Researcher: The target is a DUF2200 domain-containing protein.

Target sequence: MAPKTKKTISKKPAGKKVAQEPPAATSGKPRMFGMSFARIYPLYVQKVEKKGRKKTDVDQAICWLTGYTPQKLKEQIKLEKDVETFFNQAPRPNPKASKVTGTVCGVVIEEIKDLVMRKVRVLDKLVDEIAKGKPMDEVLRK

Starting minibinder: SKRERYKKLALRIAKRLMSEHGFNEFDARTAAFQFVDFDDPDPNLPDEEIERKVEERVKKFLQ

Co-folded model of the target and the binder:
């Protein structure tokens, strides 16, 4: 009865990445910046739809904020662009976003220094207003 | 009110995510507020049970 194999390897050598450690911290950045925007987008849609508002209202708010057309927005979601890239590559960031102020998620928007973080909070605020029934012509600051 | 209760729960969940699980403030607050609203839990549940259910969802989402 020959003894068995001796190739019981609990770890792999050979130039391949081995076991995954906890993610290397991207120093100071939120994990959500590296998440696909496509993972967050349905949460916004569901929030407004539970209140009888429409997916297209969410799309309108995102397009207002970023300058994406509706078609370009769909493309970014389909391509699974991460949150940071999605906002940094926005074709025409809306300067009127500075008129979106106040508290959302327990933070004051105008106190936020990081530009991507502020844009996410502005979107959170717009979506919250849609969910509360605010008319779109008031949500989308003039 | 239900809205004020949920706001307090979301803040407590976010604090626990930061202190016990090492999530940064942005991730913890964003997800906690989203999932407290999304789950729309039974208002007759104790606060502690609502927090556990929502926190479990948030941890899975942020992984």
């Amino acid at each position: 009865m020959a003894p068995k194999t001796k190739k019981t390897i609990s770890k792999k050598p050979a130039g391949k990445k081995v076991a995954q450690e906890p993610p290397a911290a991207t120093s100071g950045k939120p994990r959500m910046f590296g998440m696909s925007f496509a993972r967050i987008y349905p949460l916004y849609v569901q929030k407004v739809e539970k209140k009888g508002r429409k997916k297209t209202d969410v799309d309108q708010a995102i397009c207002w904020l970023t300058g994406y057309t509706p078609q370009k927005l769909k493309e970014q979601i389909k391509l699974e662009k991460d949150v940071e890239t999605f906002f940094n590559q926005a074709p025409r960031p809306n300067p009127k976003a500075s008129k979106v102020t106040g508290t959302v998620c327990g933070v004051v928007i105008e106190e936020i220094k990081d530009l991507v973080m502020r844009k996410v909070r502005v979107l959170d605020k717009l979506v919250d207003e849609i969910a509360k029934g605010k008319p779109m012509d008031e949500v989308l600051r003039k | 009110s239900k809205r004020e209760r949920y706001k307090k729960l979301a803040l407590r969940i976010a604090k626990r995510l930061m202190s016990e699980h090492g999530f940064n403030e942005f991730d913890a607050r964003t997800a906690a507020f989203q999932f407290v609203d999304f789950d729309d839990p039974d208002p007759n549940l104790p606060d502690e049970e609502i927090e556990r259910k929502v926190e479990e969802r948030v941890k899975k989402f942020l992984q």

Modeller: All structures and binding outcomes here are computed predictions, not measurements.

Researcher: The first mutant has D39H, D40S and F61N. The binder's two aspartates graze target Lys50, and its Phe61 rests against target Met32, Met35 and Leu43. Would these mutations disrupt binding?

Modeller: Yes, predicted binding is severely disrupted. Binder Asn61 hydrogen-bonds to target Arg39 but loses the ring's hydrophobic contacts. That may be the cost, though no mutation is isolated.

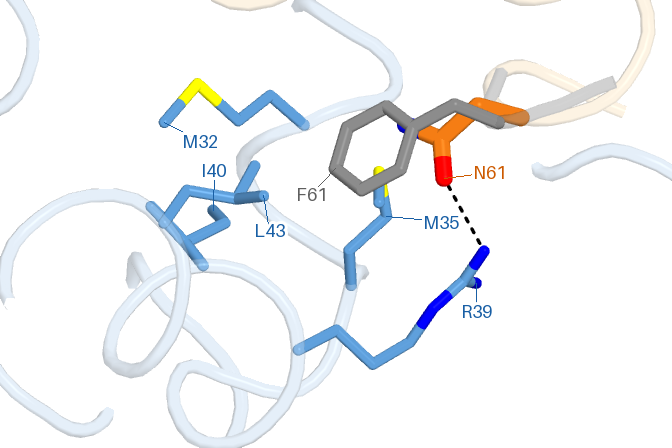
F61N, with the old side chain gray, the new one orange, and target Met32, Met35, Arg39 and Leu43 blue. Only one of the repeated predictions is pictured each time, with dashes for its possible hydrogen bonds; the description keeps to bonds found in a majority of the models.

Researcher: Binder Arg3 touches target Lys132, binder Asp27 hydrogen-bonds to the target backbone at Arg31 and Met32, and binder Phe35 meets target Leu43. Do R3M, D27E and F35L undermine what the parent sequence does well?

Modeller: Yes, they weaken predicted binding. The binder shifts, and its Glu27 lies against target Met35 without those backbone bonds, a plausible cause.

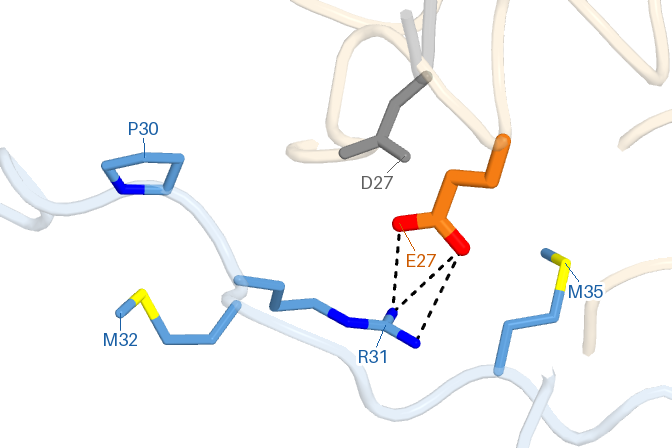
D27E with target Pro30, Arg31, Met32 and Met35.

Researcher: Binder Phe26 sits among target Pro30, Met32, Phe33, Met117, Val120 and Arg121. Binder Asp37 pairs with target Lys47, and binder Leu62 touches target Met32. Tell me what F26M, D37Y and L62W do to affinity.

Modeller: They lower predicted affinity. In a shifted pose, binder Met26 lies outside the pocket, along target Gly28 to Pro30, and binder Tyr37 cannot keep the salt bridge. Either loss could outweigh the wider contacts of binder Trp62.

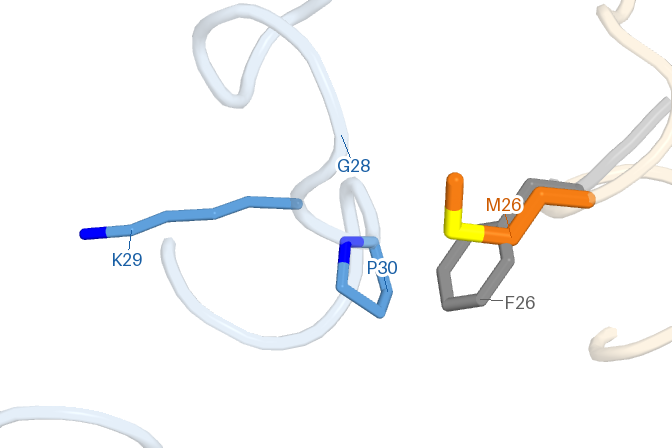
F26M with target Gly28, Lys29 and Pro30, the old binder overlaid on the new pose.

Researcher: Following D27E alone, replacing the aspartate that grips the target backbone, how does the binder compare with the parent sequence?

Modeller: It is predicted to bind far worse. Binder Glu27 again moves to target Met35, and binder Phe26 loses target Pro30 and Met32. The charge is unchanged, so one extra methylene probably spoils the hydrogen-bond geometry.

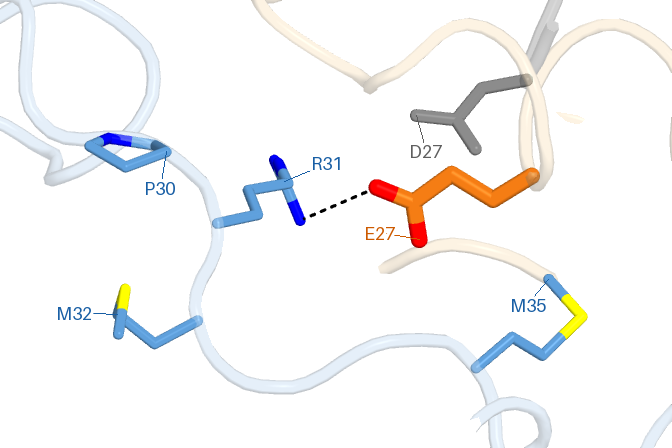
D27E beside target Pro30, Arg31, Met32 and Met35.

Researcher: F26Y alters the binder's pocket ring, and Q34L replaces a glutamine that skims target Leu43, Tyr44 and Asp124. Predict which way they shift affinity.

Modeller: Downward; predicted affinity drops. Binder Tyr26 keeps the same neighbours, and binder Leu34 settles against target Leu43 and Tyr44. Burying a hydroxyl in a largely nonpolar pocket may be costly.

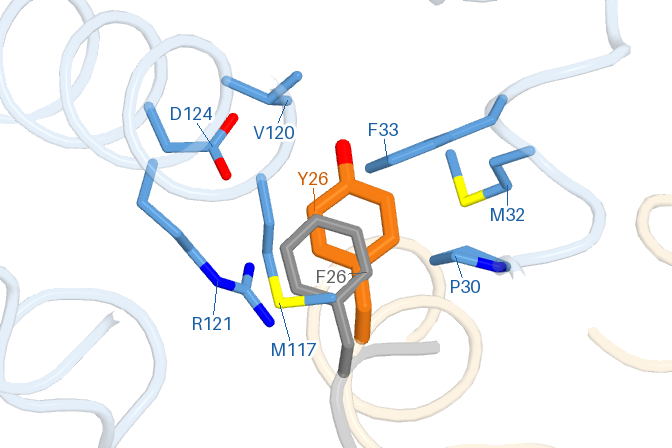
F26Y among target Pro30, Met32, Phe33, Met117, Val120 and Arg121.

Researcher: Would Q34L alone, at that loosely engaged glutamine in the binder's second helix, disrupt binding?

Modeller: No, it enhances predicted binding and joins the parent sequence. Leucine nestles against target Leu43 and Tyr44, probably suiting that hydrophobic patch better than an amide does. This also points to F26Y as the previous mutant's liability.

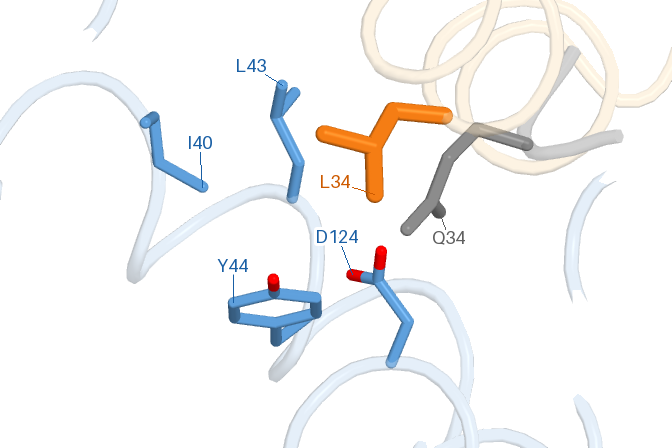
Q34L with target Ile40, Leu43, Tyr44 and Asp124.

Researcher: Does F26W, enlarging the ring in the pocket around target Met32 and Val120, undermine the new parent sequence?

Modeller: Yes, predicted binding falls sharply. Tryptophan reaches the same pocket residues, but binder Asn24 loses target Pro30, and binder Arg29 loses its hydrogen bond to target Gly106. The bulkier ring may pry its neighbours away.

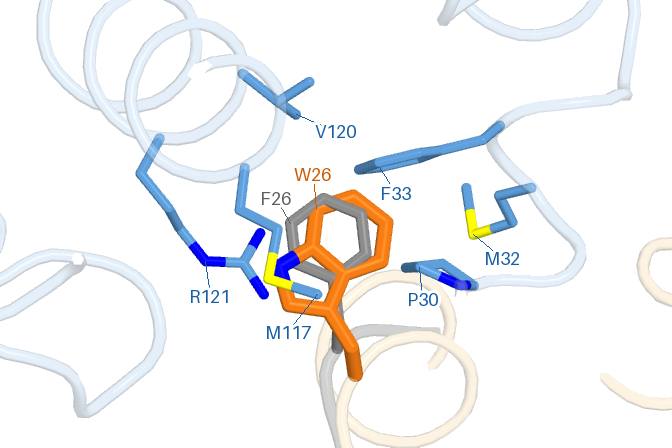
F26W among target Pro30, Met32, Phe33, Met117, Val120 and Arg121.

Researcher: Binder Phe38 contacts target Leu43, Gln46 and Lys50, while binder Lys15 and Pro41 have no lasting target partner. Tell me what K15L, F38D and P41E do to affinity.

Modeller: They raise predicted affinity, and all three are carried forward. Binder Asp38 forms a salt bridge with target Lys51, while target Lys47 trades binder Asp37 for binder Phe33. A more acidic loop plausibly suits this lysine-rich stretch, but no single mutation can take the credit.

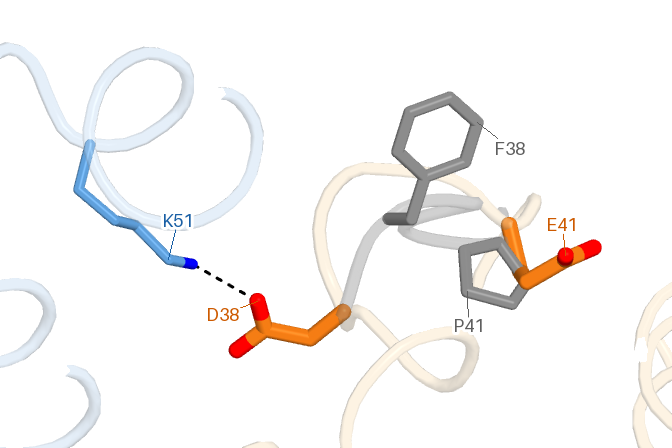
F38D and P41E with target Lys51, the old binder overlaid on the new pose.

Researcher: Binder Pro46, in a loop, and Arg57, in the third helix, stay off the target. Following P46S and R57F, how does binding compare?

Modeller: It is predicted to be far worse. Neither new residue engages the target, yet binder Phe26 loses target Met32. Any effect is presumably indirect, perhaps through a looser loop.

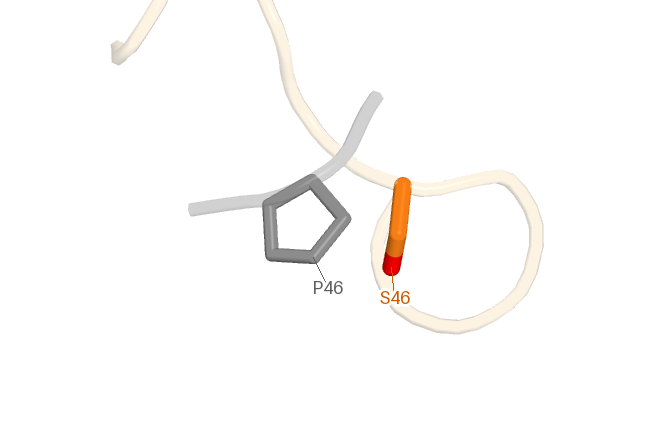
P46S, the old binder overlaid on the new pose, with no target residue close enough to draw.

Researcher: Predict how affinity shifts with R57F alone, at that same noncontacting arginine.

Modeller: Downward in the prediction, though less steeply, suggesting that P46S adds harm. Binder Phe57 stays off the target, and binder Asp40 loses its salt bridge to target Lys50, for no evident reason.

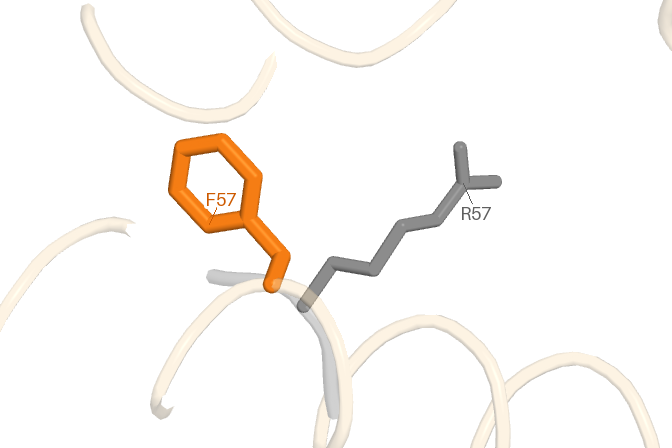
R57F, with no target residue close enough to draw.

Researcher: Binder Lys8, in the first helix, has no stable target contact. Would K8E disrupt binding?

Modeller: No, predicted binding looks undisturbed. The glutamate finds no target partner either, which probably explains the tolerance. The parent sequence keeps lysine.

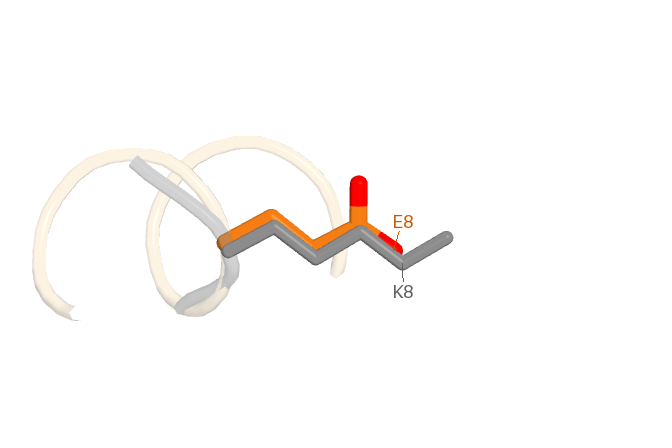
K8E, with no target residue close enough to draw.

Researcher: Binder Ala31 brushes target Met32, while binder Ser19 and Ala32 are unengaged. Do S19K, A31M and A32R undermine the parent sequence?

Modeller: Yes, modelled binding weakens. Binder Met31 presses against target Met32 and binder Arg32 meets target Cys105, but the pose moves and binder Phe26 loses target Met32. The added bulk may crowd the interface.

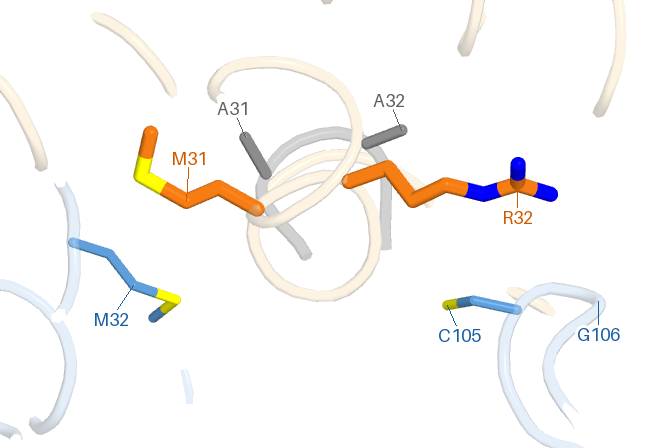
A32R and A31M with target Met32, Cys105 and Gly106.

Researcher: Tell me what E55K with R57F does to affinity. Neither original residue in this third helix holds the target.

Modeller: The pair lowers predicted affinity, as R57F does alone. Neither replacement makes contact, but nearby binder Phe61 loses packing against target Arg39 and Leu43, which may contribute.

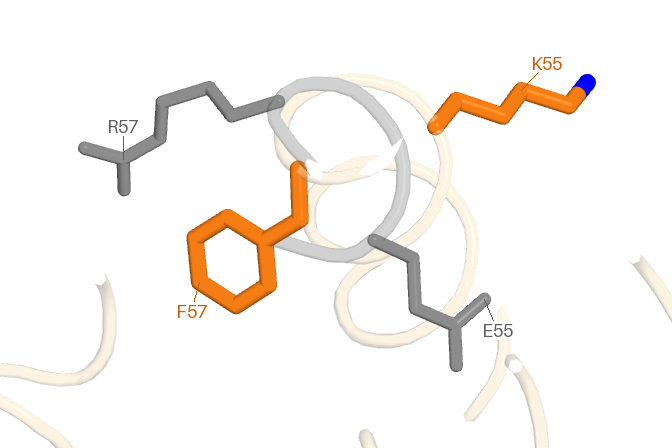
R57F and E55K, with no target residue close enough to draw.

Researcher: Binder Arg3 pairs with target Asp128 but also lies against the like-charged target Lys132. Following R3E, how does binding compare?

Modeller: It is predicted to be comparable, and the mutation is not kept. Binder Glu3 pairs with target Lys132 instead, apparently an even trade of salt bridges.

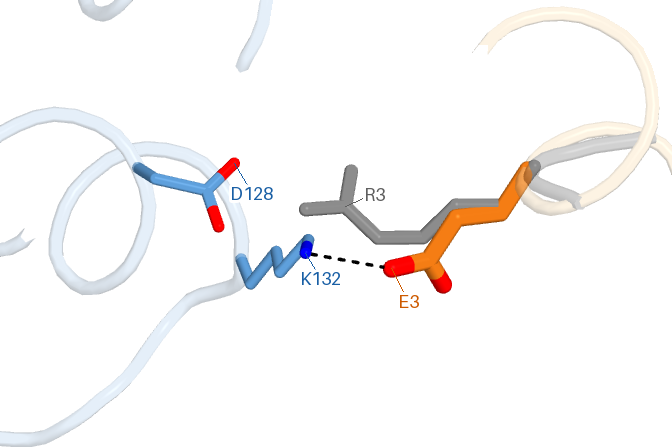
R3E with target Asp128 and Lys132.

Researcher: Binder His21 and Arg57 lack lasting target contacts, and binder Ala31 grazes target Met32. Predict how H21N, A31M and R57F shift affinity.

Modeller: Downward; expected affinity drops. Binder Asn21 only brushes target Arg31, and the other two replacements skim target Leu43. Binder Phe61 loses target Met32, but the responsible mutation is unclear.

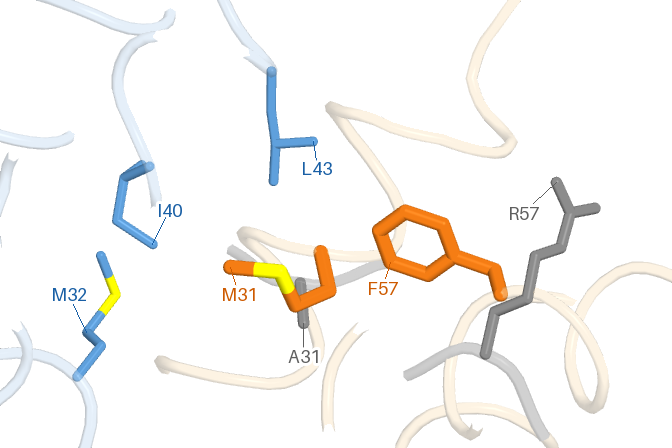
A31M and R57F with target Met32, Ile40 and Leu43.

Researcher: Binder Leu11 skims target Cys105 and Gly106, binder Phe26 fills the pocket, and binder Arg29 bonds to the backbone of target Cys105 and touches target Val107. Would L11V, F26L and R29F disrupt binding?

Modeller: Yes, predicted binding is badly disrupted. The binder repositions, its Leu26 moving toward target Val83 and Glu84 and its Phe29 onto target Met117. Losing both the pocket ring and the backbone bond probably unmoors it.

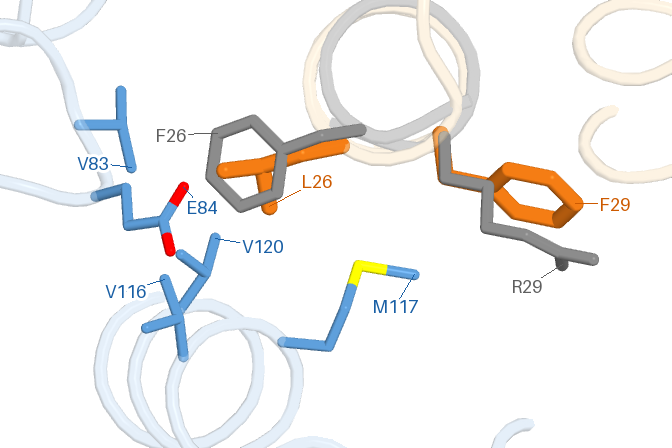
F26L and R29F with target Val83, Glu84, Val116 and Met117, the old binder overlaid on the new pose.

Researcher: Binder Thr30 touches target Met32 and hydrogen-bonds to target Arg121. Binder Phe35 meets target Leu43, and binder Asp38 pairs with target Lys51. Do T30E, F35L and D38Q undermine that?

Modeller: Yes, predicted binding weakens, and the pose changes. Binder Glu30 gains a salt bridge to target Arg121 but approaches target Asp124, while binder Gln38 forfeits its bridge. Repulsion and lost pairing may both count.

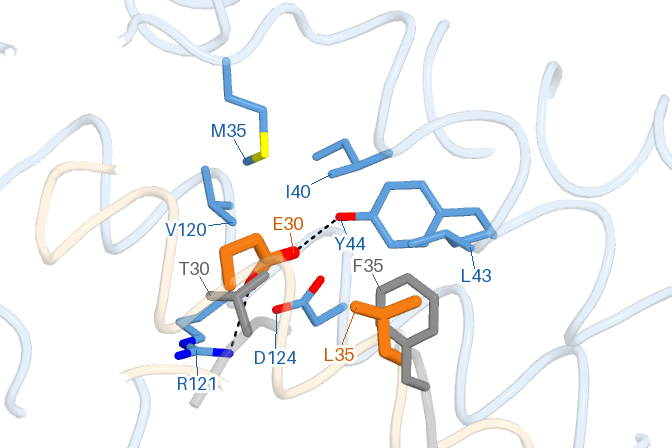
T30E and F35L with target Met35, Leu43, Tyr44, Arg121 and Asp124.

Researcher: Tell me what H21N alone does to affinity, replacing that unengaged histidine in the binder's first helix.

Modeller: It greatly lowers predicted affinity. The backbone of binder Asn21 bonds to target Arg31, while binder Asp38 loses target Lys51. The contacts don't explain why it fares worse alone than with A31M and R57F.

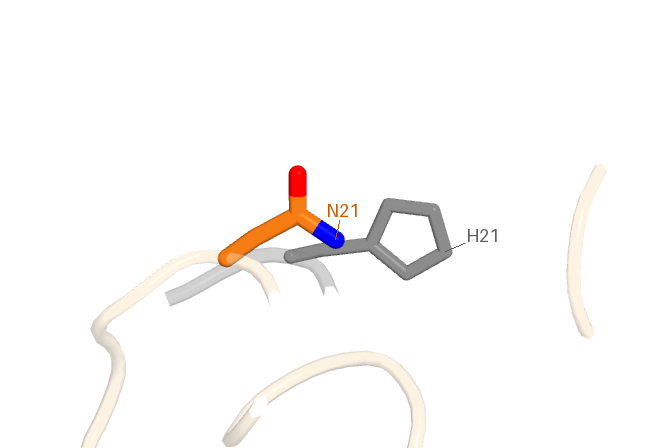
H21N, the old binder overlaid on the new pose, with no target residue close enough to draw.

Researcher: Neither binder Ala32 nor Arg57 holds the target. Following A32R and R57F, how does binding compare with the parent sequence?

Modeller: It is predicted to be better, and both are kept. Binder Arg32 only grazes target Cys105 and Gly106, but the pose adjusts, bringing binder His21 and Phe23 onto target Arg31. Since R57F alone hurts, A32R appears to make the difference, perhaps by reseating the binder. Context matters, as A32R fares poorly alongside S19K and A31M.

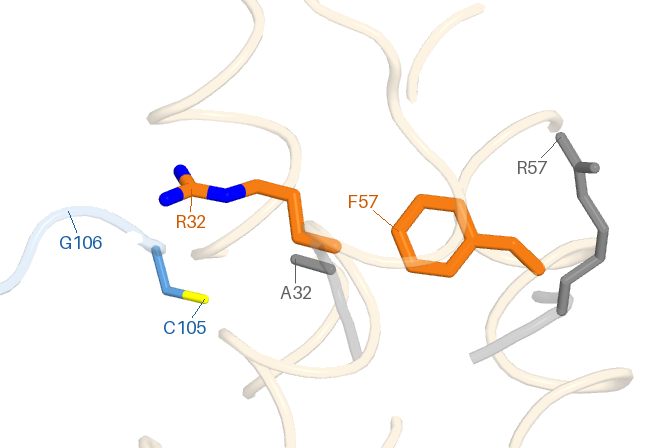
A32R and R57F with target Cys105 and Gly106.

Researcher: Which design is best overall?

Modeller: That one, carrying K15L, A32R, Q34L, F38D, P41E and R57F. It is predicted to bind far better than the start, with a confidently modelled interface.

Final sequence: SKRERYKKLALRIALRLMSEHGFNEFDARTARFLFVDDDDEDPNLPDEEIERKVEEFVKKFLQ

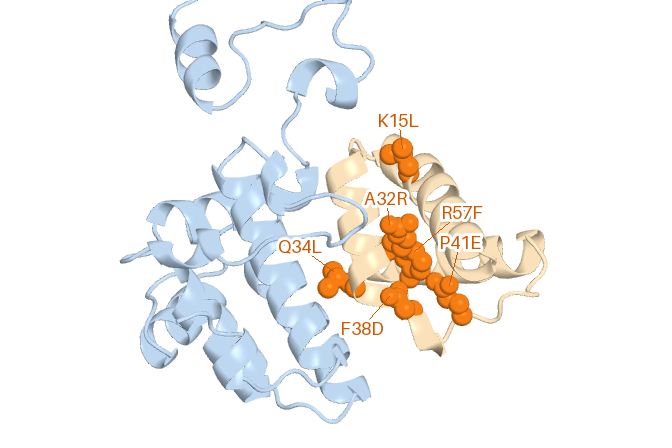
The final complex, with the target pale blue, the binder pale orange and side chains that differ from the start as orange spheres.

Researcher: What does this target want from a binder?

Modeller: The predictions favor an interface built on the binder's second helix. That helix places Phe26 in the pocket around target Met32 and Val120, a short Asp27 against the target backbone at Arg31 and Met32, and a hydrophobic Leu34 on target Leu43 and Tyr44.

With less direct evidence, they favor hydrogen bonds from binder Arg29 and Thr30 to target Cys105 and Arg121 respectively, aromatic packing by binder Phe23, Phe33, Phe35 and Phe61, and acidic binder residues 37 to 39 facing target Lys47, Lys51 and Lys132. Binder Arg32 and Phe57 are favored as a pair.

They disfavor enlarging or hydroxylating binder Phe26, lengthening Asp27, and introducing H21N, P46S, or R57F without A32R. Mutants with an aliphatic residue at binder position 26 or methionine at 31 also fare poorly. New contacts seldom make up for disturbing the pocket ring or the backbone grip beside it.